# What does a helix-turn-helix domain ask of a small binder?

The target is a helix-turn-helix domain-containing protein from Actinomycetes; the sequence below may be one domain of it. Domains of this family commonly bind DNA.

Target sequence: MDQKAAGESVVAARPTAADPLERLTPQELQVVRLARDGGTSREIAAQLFLSPRTVEHHLYRAYRKLGIRSRRELTRLGLA

The binder is a 67-residue minibinder. Everything said here about binding rests on computation: structures and outcomes alike are predicted, not measured.

Starting design: SNPVFYDVPESEIVEAVKEYVKKNYGDDFRVEEYDGGGFVVADNEDPDVMFFLEDGKYYVETFPKNQ

Here is the predicted structure of the unmutated complex.
């Protein structure tokens, strides 16, 4: 617990380091971008050489980090 | 690797998952539906527990949170 979390955490404007996309792991980000573009978990899995279940797990973790609950919300976010 | 249940009517699936979770993880966990037609056991510290719907059958897998 090193820090000065109190108060100072809001000293600056929302920096890009607080960007939800930067909180995703590289795999989570790859999966999210393909899902936003309409890829099914099976298609994404085939493309990334993962199992569909692993893809679903990456999506679940990504949703929590992004503050959303579903693929429908993901496409509405308009992620680039 | 083997399904945990199958042939459960859609109107009964949420309760079936909750009963499975109660038996295997206790009463303190929440079951949340996710967009793949399956369920996640919430408030589990480690691992993540997910149910997958495949070909009308439900499978359960665990995923370490550190991976």
């Amino acid at each position: 617990m090193d820090q000065k979390a109190a108060g100072e955490s809001v000293v600056a404007a929302r920096p890009t380091a607080a960007d939800p996309l930067e909180r995703l792991t590289p795999q989570e980000l790859q999966v999210v971008r393909l899902a936003r573009d309409g890829g099914t978990s099976r298609e994404i899995a085939a493309q990334l050489f993962l199992s569909p279940r692993t893809v679903e797990h990456h999506l679940y973790r990504a949703y929590r980090k992004l503050g959303i609950r579903s693929r429908r919300e993901l496409t509405r976010l308009g992620l680039a | 690797s083997n399904p945990v249940f199958y042939d459960v009517p859609e109107s009964e699936i949420v309760e079936a998952v909750k009963e499975y979770v109660k038996k295997n993880y206790g009463d303190d966990f929440r079951v949340e539906e996710y967009d793949g037609g399956g369920f996640v056991v919430a408030d589990n510290e480690d691992p993540d527990v997910m149910f997958f719907l495949e070909d009308g059958k439900y499978y359960v897998e665990t995923f370490p949170k550190n991976q």

The starting site lies mainly on target helices, at Arg53, Glu56, His57, Tyr60 and Arg61, with Ser70 and Arg71 in a nearby loop. The binder meets it with strands 2 to 5 and the loop after strand 2. The site is rich in arginine, but also offers an acid and aromatic rings. Which side chains suit it? Each trial alters the reference, the best design so far.

## Trial 1

What do p.Asp35Asn/p.Gly36Arg/p.Phe52Lys/p.Glu54Phe do, two in the loop after strand 2 and two on strand 4?

Result: together they are predicted to be strongly deleterious, and the reference stays. In the reference, the binder's Asp35 forms a salt bridge with target Arg71 and Glu54 forms one with target Arg53, while Phe52 lies against Arg53 and Glu56. The variant has no settled predicted pose. Probably the lost negative charges matter, since neither Asn35 nor Phe54 can form a salt bridge.

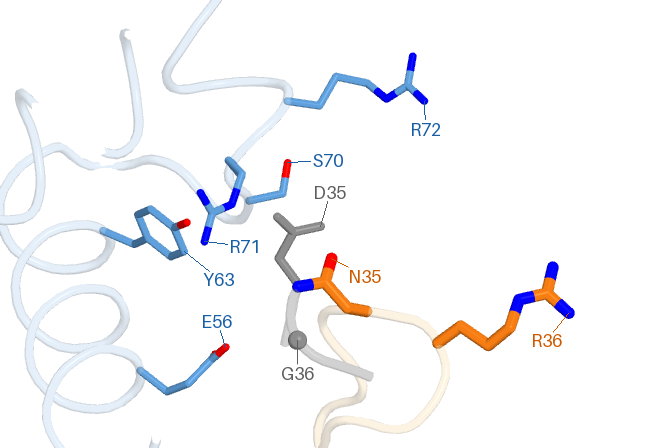
Close-up of p.Asp35Asn and p.Gly36Arg laid onto the earlier design's pose, with old side chains gray, new ones orange and target residues, including Glu56 and Arg71, blue. Throughout, dashed lines are the polar contacts of just the one model drawn; the discussion ignores those that don't recur across predictions.

## Trial 2

Can strand 2 and strand 5 take p.Glu32Val/p.Phe63Tyr?

Result: predicted affinity falls sharply, so the reference is unchanged. Its Glu32 only grazes target Arg64, whereas Phe63 rests on target Arg53 and His57. The variant's modelled placement is uncertain. Tyr63 keeps an aromatic ring, and these contacts do not explain so large a drop.

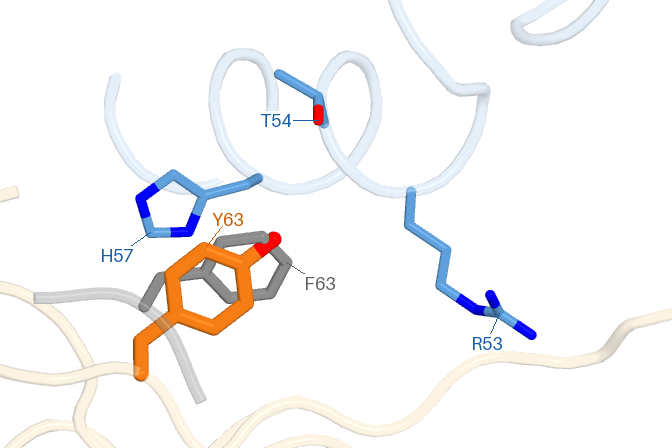
Close-up of p.Phe63Tyr, with target Arg53, Thr54 and His57.

## Trial 3

What if the same two positions carry p.Glu32Asp/p.Phe63Lys, one acid swapped for another and a ring swapped for a positive charge?

Result: the pair is predicted to weaken binding greatly; the reference remains. Phe63 had covered target Arg53 and His57, and Glu32 had made only slight contact with Arg64. No dependable arrangement emerges for the variant. One plausible cause is Lys63, which brings a positive charge towards Arg53.

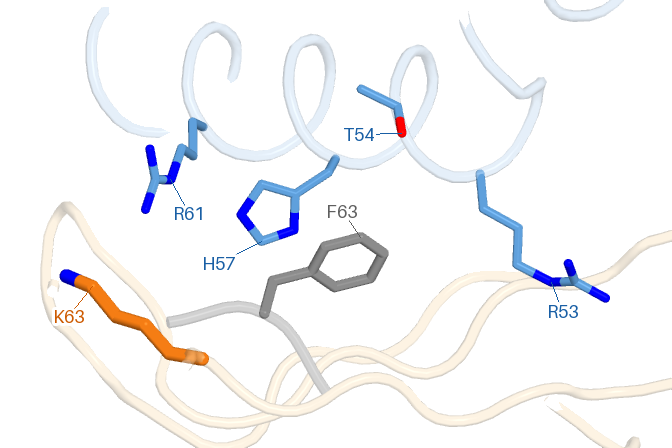
Close-up of p.Phe63Lys, with target Arg53, His57 and Arg61 among the residues drawn.

## Trial 4

How does the sheet respond to p.Phe52Met/p.Tyr59Phe/p.Phe63Ile/p.Lys65Arg, on strand 4, strand 5 and the loop beyond?

Result: a large loss is predicted, and none of the four is kept. The binder's Phe52, Tyr59 and Phe63 all lie against target Arg53, with Phe52 also touching Glu56 and Phe63 touching His57; Lys65 merely brushes Arg61. The variant's pose is not reliable. The loss of aromatic rings at 52 and 63 may contribute.

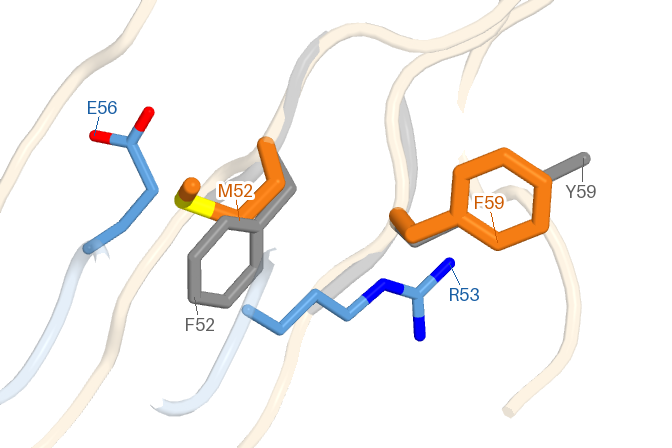
Close-up of p.Phe52Met and p.Tyr59Phe laid onto the earlier design's pose, with target Arg53 and Glu56.

## Trial 5

Would aliphatic side chains serve as well, in p.Tyr34Leu/p.Val40Ile/p.Phe52Ile/p.Lys65Asn?

Result: this set is predicted to bind much more weakly, leaving the reference in place. There, strand 2's Tyr34 touches target Glu56, strand 3's Val40 touches Tyr60, and strand 4's Phe52 spans Arg53 and Glu56. Lys65, in the end loop, has little contact with Arg61. The variant has no trustworthy pose. Giving up two aromatic rings, at 34 and 52, is a possible reason.

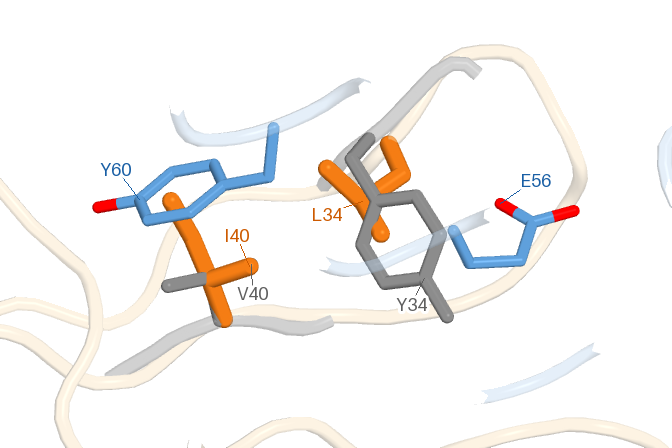
Close-up of p.Tyr34Leu and p.Val40Ile laid onto the earlier design's pose, with target Glu56 and Tyr60.

## Trial 6

If position 52 stays aromatic, does p.Glu32Leu/p.Phe52Tyr fare differently?

Result: it is predicted to diminish binding severely, and the reference holds. Phe52 had rested on target Arg53 and Glu56, with Glu32 near Arg64 but scarcely in contact. The variant's position on the target is unresolved. Tyr52 keeps the ring and adds a polar hydroxyl; the contacts do not show which change does the harm.

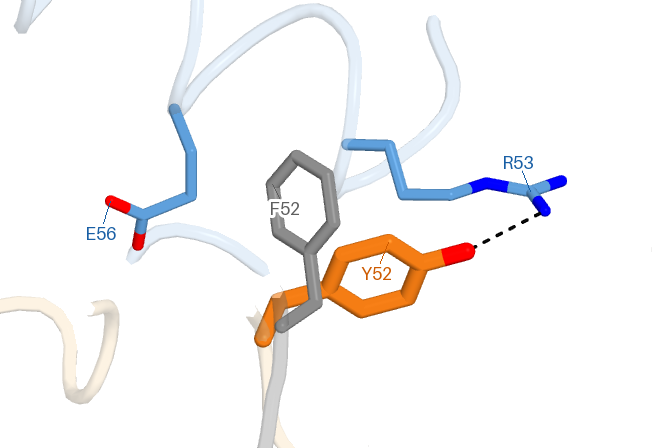
Close-up of p.Phe52Tyr, with target Arg53 and Glu56.

## Trial 7

Two glutamates on neighbouring stretches of the sheet change in p.Glu54Asp/p.Glu61Phe. What follows?

Result: the double mutation is predicted to be highly deleterious, so both glutamates stay in the reference. Each forms a salt bridge with target Arg53, and Glu61 also lies against it. The prediction finds no firm pose for the variant. Asp54 is shorter but still acidic, while Phe61 has no charge to offer Arg53, which may be the larger problem.

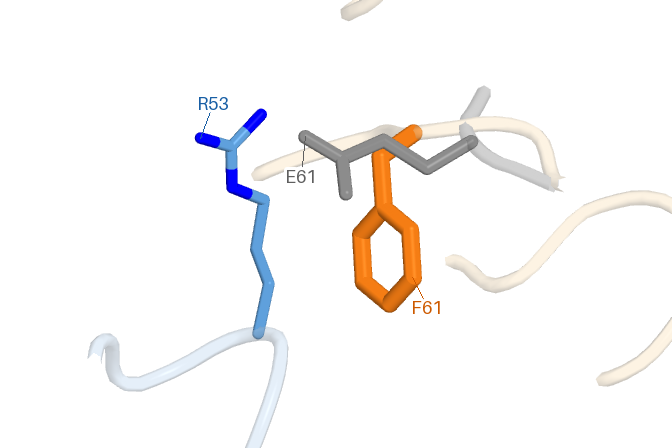
Close-up of p.Glu61Phe, with target Arg53.

## Trial 8

What about p.Gly36Phe/p.Phe52Tyr/p.Glu54His/p.Tyr59Arg, which reshapes the loop and the two strands facing Arg53?

Result: predicted affinity falls plainly, though less drastically than in the trials before; the reference survives. Its Phe52 and Tyr59 lie against target Arg53, Glu54 pairs with that arginine, and Gly36 is only just within reach of Glu56. The variant's pose is not settled. Arg59 would bring like charge towards Arg53, a likely handicap.

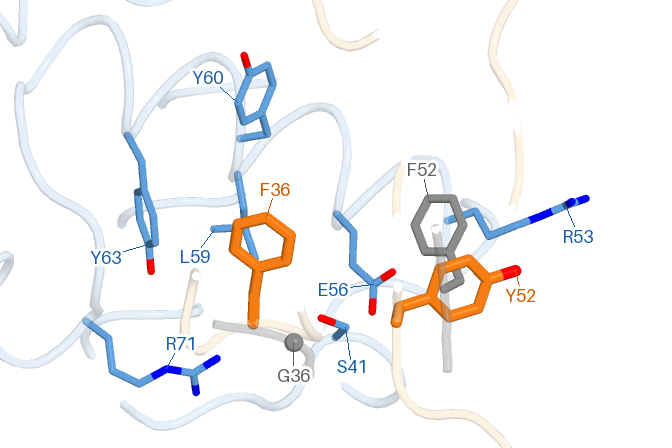
Close-up of p.Gly36Phe and p.Phe52Tyr, with target Arg53, Glu56 and Tyr60 among the residues drawn.

## Trial 9

Do near-lookalikes work, as in p.Asp35Glu/p.Met50Gln/p.Tyr59Asn/p.Glu61Gln?

Result: they are predicted to weaken binding by a wide margin, and the reference stands. In it, Asp35 pairs with target Arg71 and its side chain hydrogen-bonds to that residue's backbone. Met50 touches Glu56, His57 and Tyr60; Tyr59 and Glu61 both meet Arg53. The variant's docking is unclear. Gln61 resembles Glu61 in size but lacks the charge for a salt bridge, a probable part of the loss.

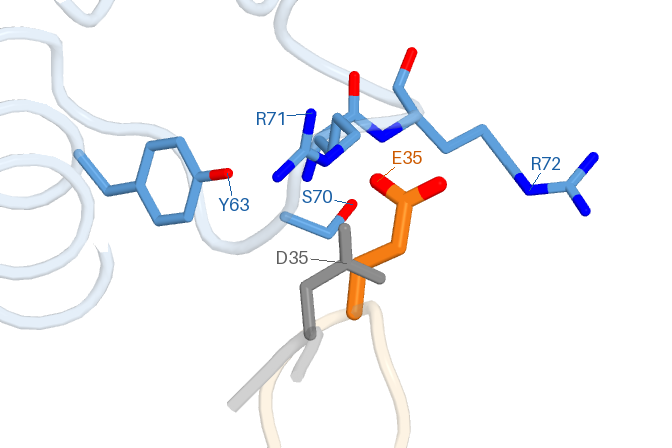
Close-up of p.Asp35Glu laid onto the earlier design's pose, with target Tyr63, Ser70, Arg71 and Arg72.

## Trial 10

What happens when strands 4 and 5 lose acids through p.Asp48Ser/p.Glu61Arg?

Result: the mutations are predicted to be markedly deleterious, and neither is adopted. The reference's Asp48 hydrogen-bonds to target His57 and forms a salt bridge with Arg61, while Glu61 forms one with Arg53. The variant yields no convincing complex. Arg61 on the binder probably repels Arg53 on the target, since both are positive.

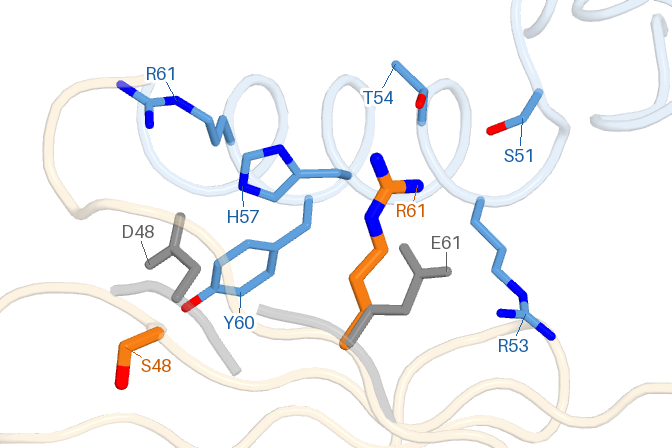
Close-up of p.Asp48Ser and p.Glu61Arg laid onto the earlier design's pose, with target Arg53, His57 and Arg61 among the residues drawn.

## Trial 11

Is a bigger ring on strand 4 with a smaller side chain on strand 5, p.Phe52Trp/p.Phe63Leu, a fair exchange?

Result: it is predicted to bind far more weakly than the reference, which is retained. Both phenylalanines rest on target Arg53; Phe52 also reaches Glu56 and Phe63 reaches His57. No stable placement is predicted for the variant. Trp52 is bulkier and Leu63 is no longer aromatic, and either could be at fault.

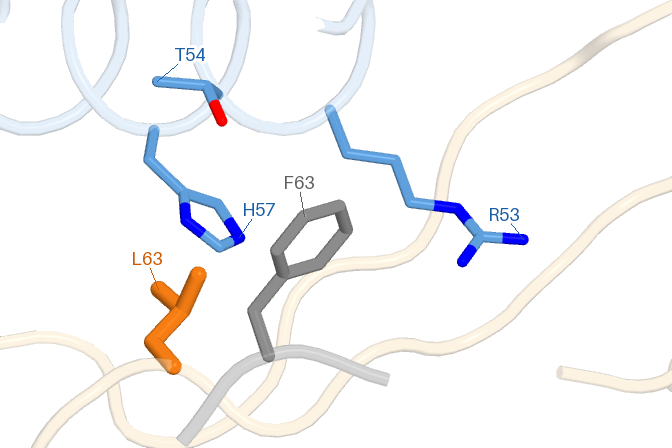
Close-up of p.Phe63Leu, with target Arg53, Thr54 and His57.

## Trial 12

Can strand 4 be rebuilt with p.Asp48Ala/p.Met50Phe/p.Glu54Asp, alongside p.Lys65Arg in the end loop?

Result: a steep drop in predicted affinity leaves the reference as it was. Asp48 had engaged target His57 and Arg61, Met50 had touched Glu56, His57 and Tyr60, and Glu54 had paired with Arg53. Lys65 had made only marginal contact with Arg61. The variant's pose cannot be relied on. Ala48 has no polar group to replace the bonds of Asp48, which may matter.

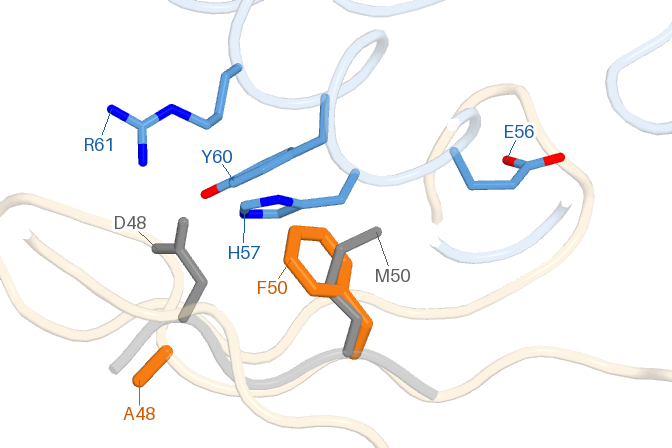
Close-up of p.Met50Phe and p.Asp48Ala laid onto the earlier design's pose, with target Glu56, His57, Tyr60 and Arg61.

## Trial 13

What do p.Asp43Glu on strand 3 and p.Asp48Asn on strand 4 do together?

Result: the pair is predicted to boost binding strongly, and both mutations enter the reference. Asp43 had no lasting target contact; Glu43 hydrogen-bonds to target Tyr60 and lies against it. Asn48 gives up Asp48's bonds to His57 and Arg61, and also turns to Tyr60. Elsewhere, Glu32 gains a salt bridge with target Arg69. The longer Glu43 may simply reach further, but the two effects are not separated.

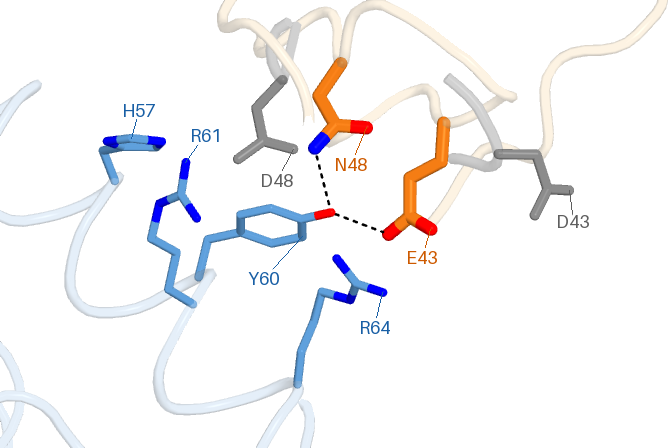
Close-up of p.Asp48Asn and p.Asp43Glu, with target His57, Tyr60, Arg61 and Arg64.

## Trial 14

Now p.Ala16Lys/p.Glu32Val/p.Gly38Arg/p.Phe63Tyr: helix 1, strand 2, strand 3 and strand 5. Does the new background matter?

Result: the set is predicted to be beneficial, a clear gain, and all four join the reference. Arg38 forms a salt bridge with target Glu56, where Gly38 had almost no contact. Val32 loses the salt bridge with Arg69 yet still touches it, Tyr63 stays against His57, and Lys16 has no steady contact. The Arg38 pairing of opposite charges is a plausible source of the gain, though not an isolated one. Val32 and Tyr63 failed as a pair in trial 2, so context counts.

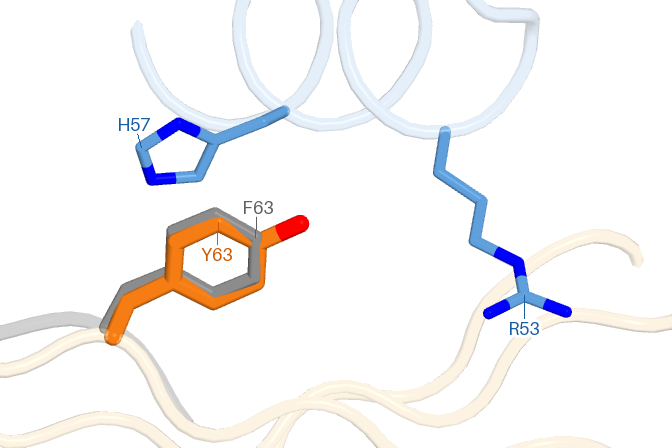
Close-up of p.Phe63Tyr, with target Arg53 and His57.

## Trial 15

Are the charges on strands 3 and 5 dispensable, as p.Arg38Tyr/p.Glu61Ala asks?

Result: the double mutation is predicted to weaken binding profoundly; the reference keeps both charges. Its Arg38 pairs with target Glu56 and its Glu61 with Arg53. The variant loses any well-defined pose. Neither Tyr38 nor Ala61 can form a salt bridge, which probably accounts for some of the loss.

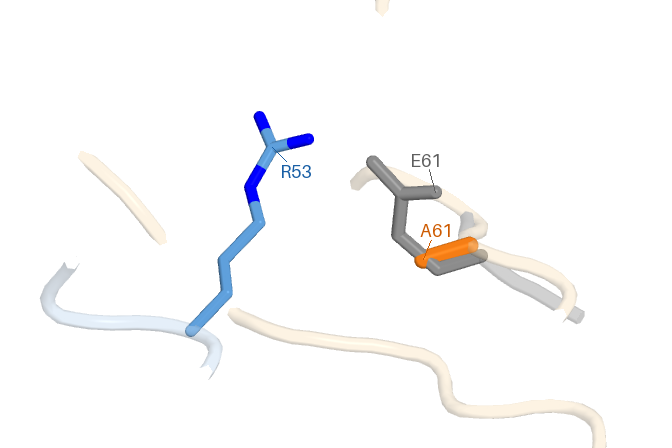
Close-up of p.Glu61Ala laid onto the earlier design's pose, with target Arg53.

## Trial 16

What becomes of p.Asp35Leu/p.Glu43Asp/p.Asn48Ser/p.Asp55Glu, spread over two loops and two strands?

Result: it is predicted to be severely deleterious, so the reference is untouched. There, Asp35 pairs with target Arg71 and hydrogen-bonds to Tyr63, Glu43 hydrogen-bonds to Tyr60, and Asp55 pairs with Arg42. Asn48 now has only faint contact with Tyr60. The variant's pose is indeterminate. Leu35 has no charge for Arg71, a likely weakness.

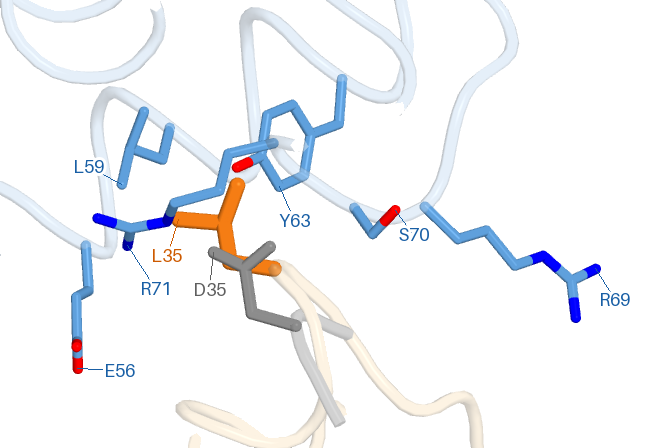
Close-up of p.Asp35Leu laid onto the earlier design's pose, with target Tyr63, Ser70 and Arg71 among the residues drawn.

## Trial 17

Does the site accept p.Tyr34Met/p.Arg38Glu/p.Asn48Leu/p.Phe52Ala?

Result: predicted affinity drops heavily, and the reference carries on. Tyr34 touches target Tyr60, Tyr63 and Arg69; Arg38 pairs with Glu56; Phe52 covers Arg53 and Glu56. Asn48 contributes little contact. The modelled variant does not dock consistently. Glu38 would set a negative charge towards the negative Glu56, a probable cost.

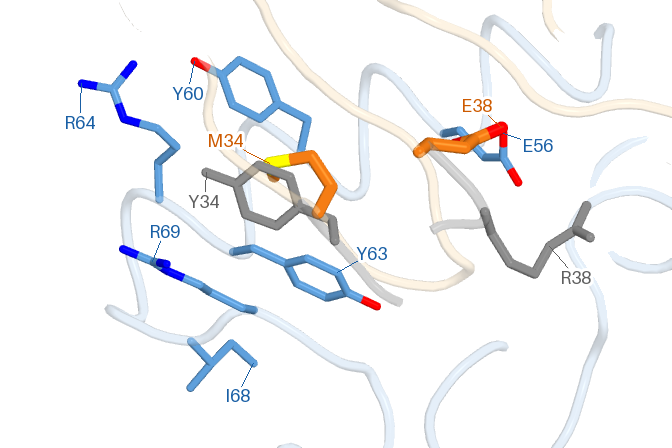
Close-up of p.Tyr34Met and p.Arg38Glu laid onto the earlier design's pose, with target Glu56, Tyr60 and Arg69 among the residues drawn.

## Trial 18

How do p.Glu33Lys/p.Arg38Thr/p.Phe39Tyr/p.Tyr59His compare with the reference?

Result: they are predicted to bind very much more weakly, and none is taken up. Phe39 lies among target Glu56, Leu59, Tyr60 and Tyr63, Arg38 pairs with Glu56, and Tyr59 rests on Arg53. Glu33 hardly meets Arg69. The variant's pose is in doubt. Thr38 is uncharged, so losing the pair with Glu56 may be one cause.

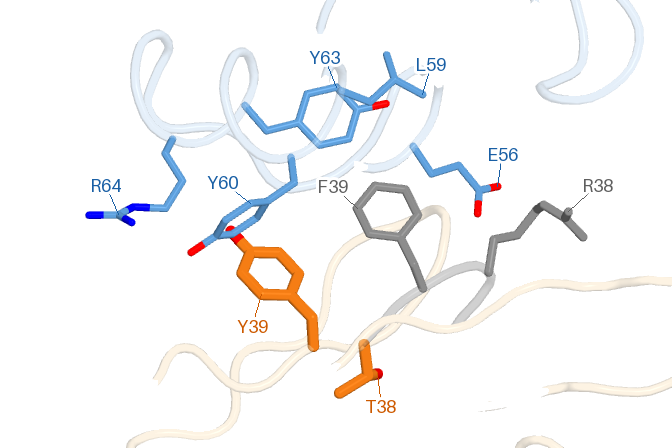
Close-up of p.Phe39Tyr and p.Arg38Thr laid onto the earlier design's pose, with target Glu56, Leu59 and Tyr60 among the residues drawn.

## Trial 19

On strand 5, can p.Tyr59Leu/p.Glu61Lys still hold Arg53?

Result: the pair is predicted to be strongly deleterious, and the reference stands. Here the variant's contacts can be read: Leu59 scarcely meets target Arg53, and Lys61 has no steady contact, where Glu61 had a salt bridge. Phe39 also loses its contact with Leu59 of the target. Lys61 probably suffers from carrying the same charge as Arg53.

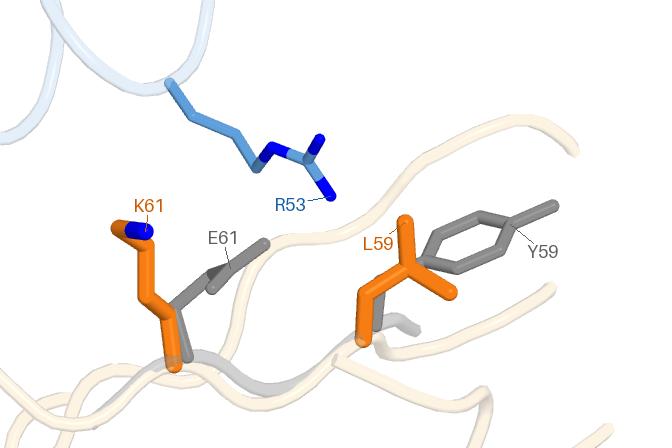
Close-up of p.Tyr59Leu and p.Glu61Lys, with target Arg53.

## The best design

The best design is the reference from trial 14, carrying p.Ala16Lys/p.Glu32Val/p.Gly38Arg/p.Asp43Glu/p.Asp48Asn/p.Phe63Tyr. It is predicted to bind far more tightly than the start, with a confidently modelled interface.

Final design: SNPVFYDVPESEIVEKVKEYVKKNYGDDFRVVEYDGGRFVVAENEDPNVMFFLEDGKYYVETYPKNQ

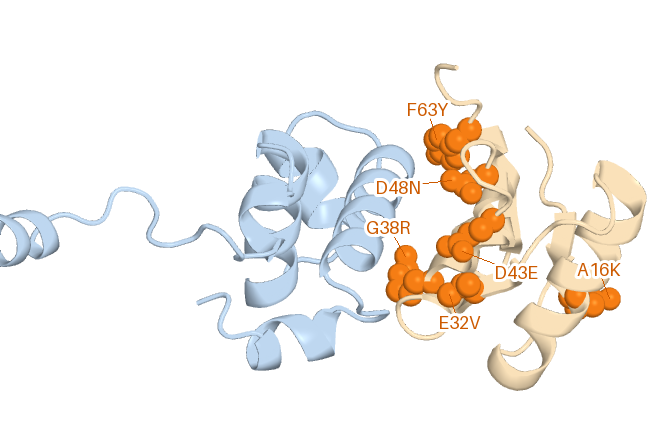
The whole final complex, with the target pale blue, the binder pale orange and the side chains that differ from the start shown as orange spheres.

## What this target wants from a binder

The predictions favor acids facing the target's arginines: Asp35 for Arg71, Glu54 and Glu61 for Arg53, and Asp55 for Arg42. Position 61 gives the most consistent pattern: aromatic, neutral and positive replacements all accompany losses. Acidity alone may not suffice, as sets with Glu35, Asp54 or Glu55 also fail.

They favor Arg38 opposite Glu56, and Glu43 beside Tyr60. Asn48 is acceptable alongside Glu43, but its own share is unknown.

Aromatic side chains suit positions 34, 39, 52 and 59. At 52, every replacement tried accompanies a loss, even Tyr and Trp. Position 63 accepts Tyr in the final background, while Val32 and Met50 add nonpolar contact.

The advice is to avoid positive charge near Arg53, negative charge near Glu56, and trimming the aromatic residues. Most mutations came in groups, so these are leanings rather than rules, and a mutation that fails in one background may deserve another trial in a better one.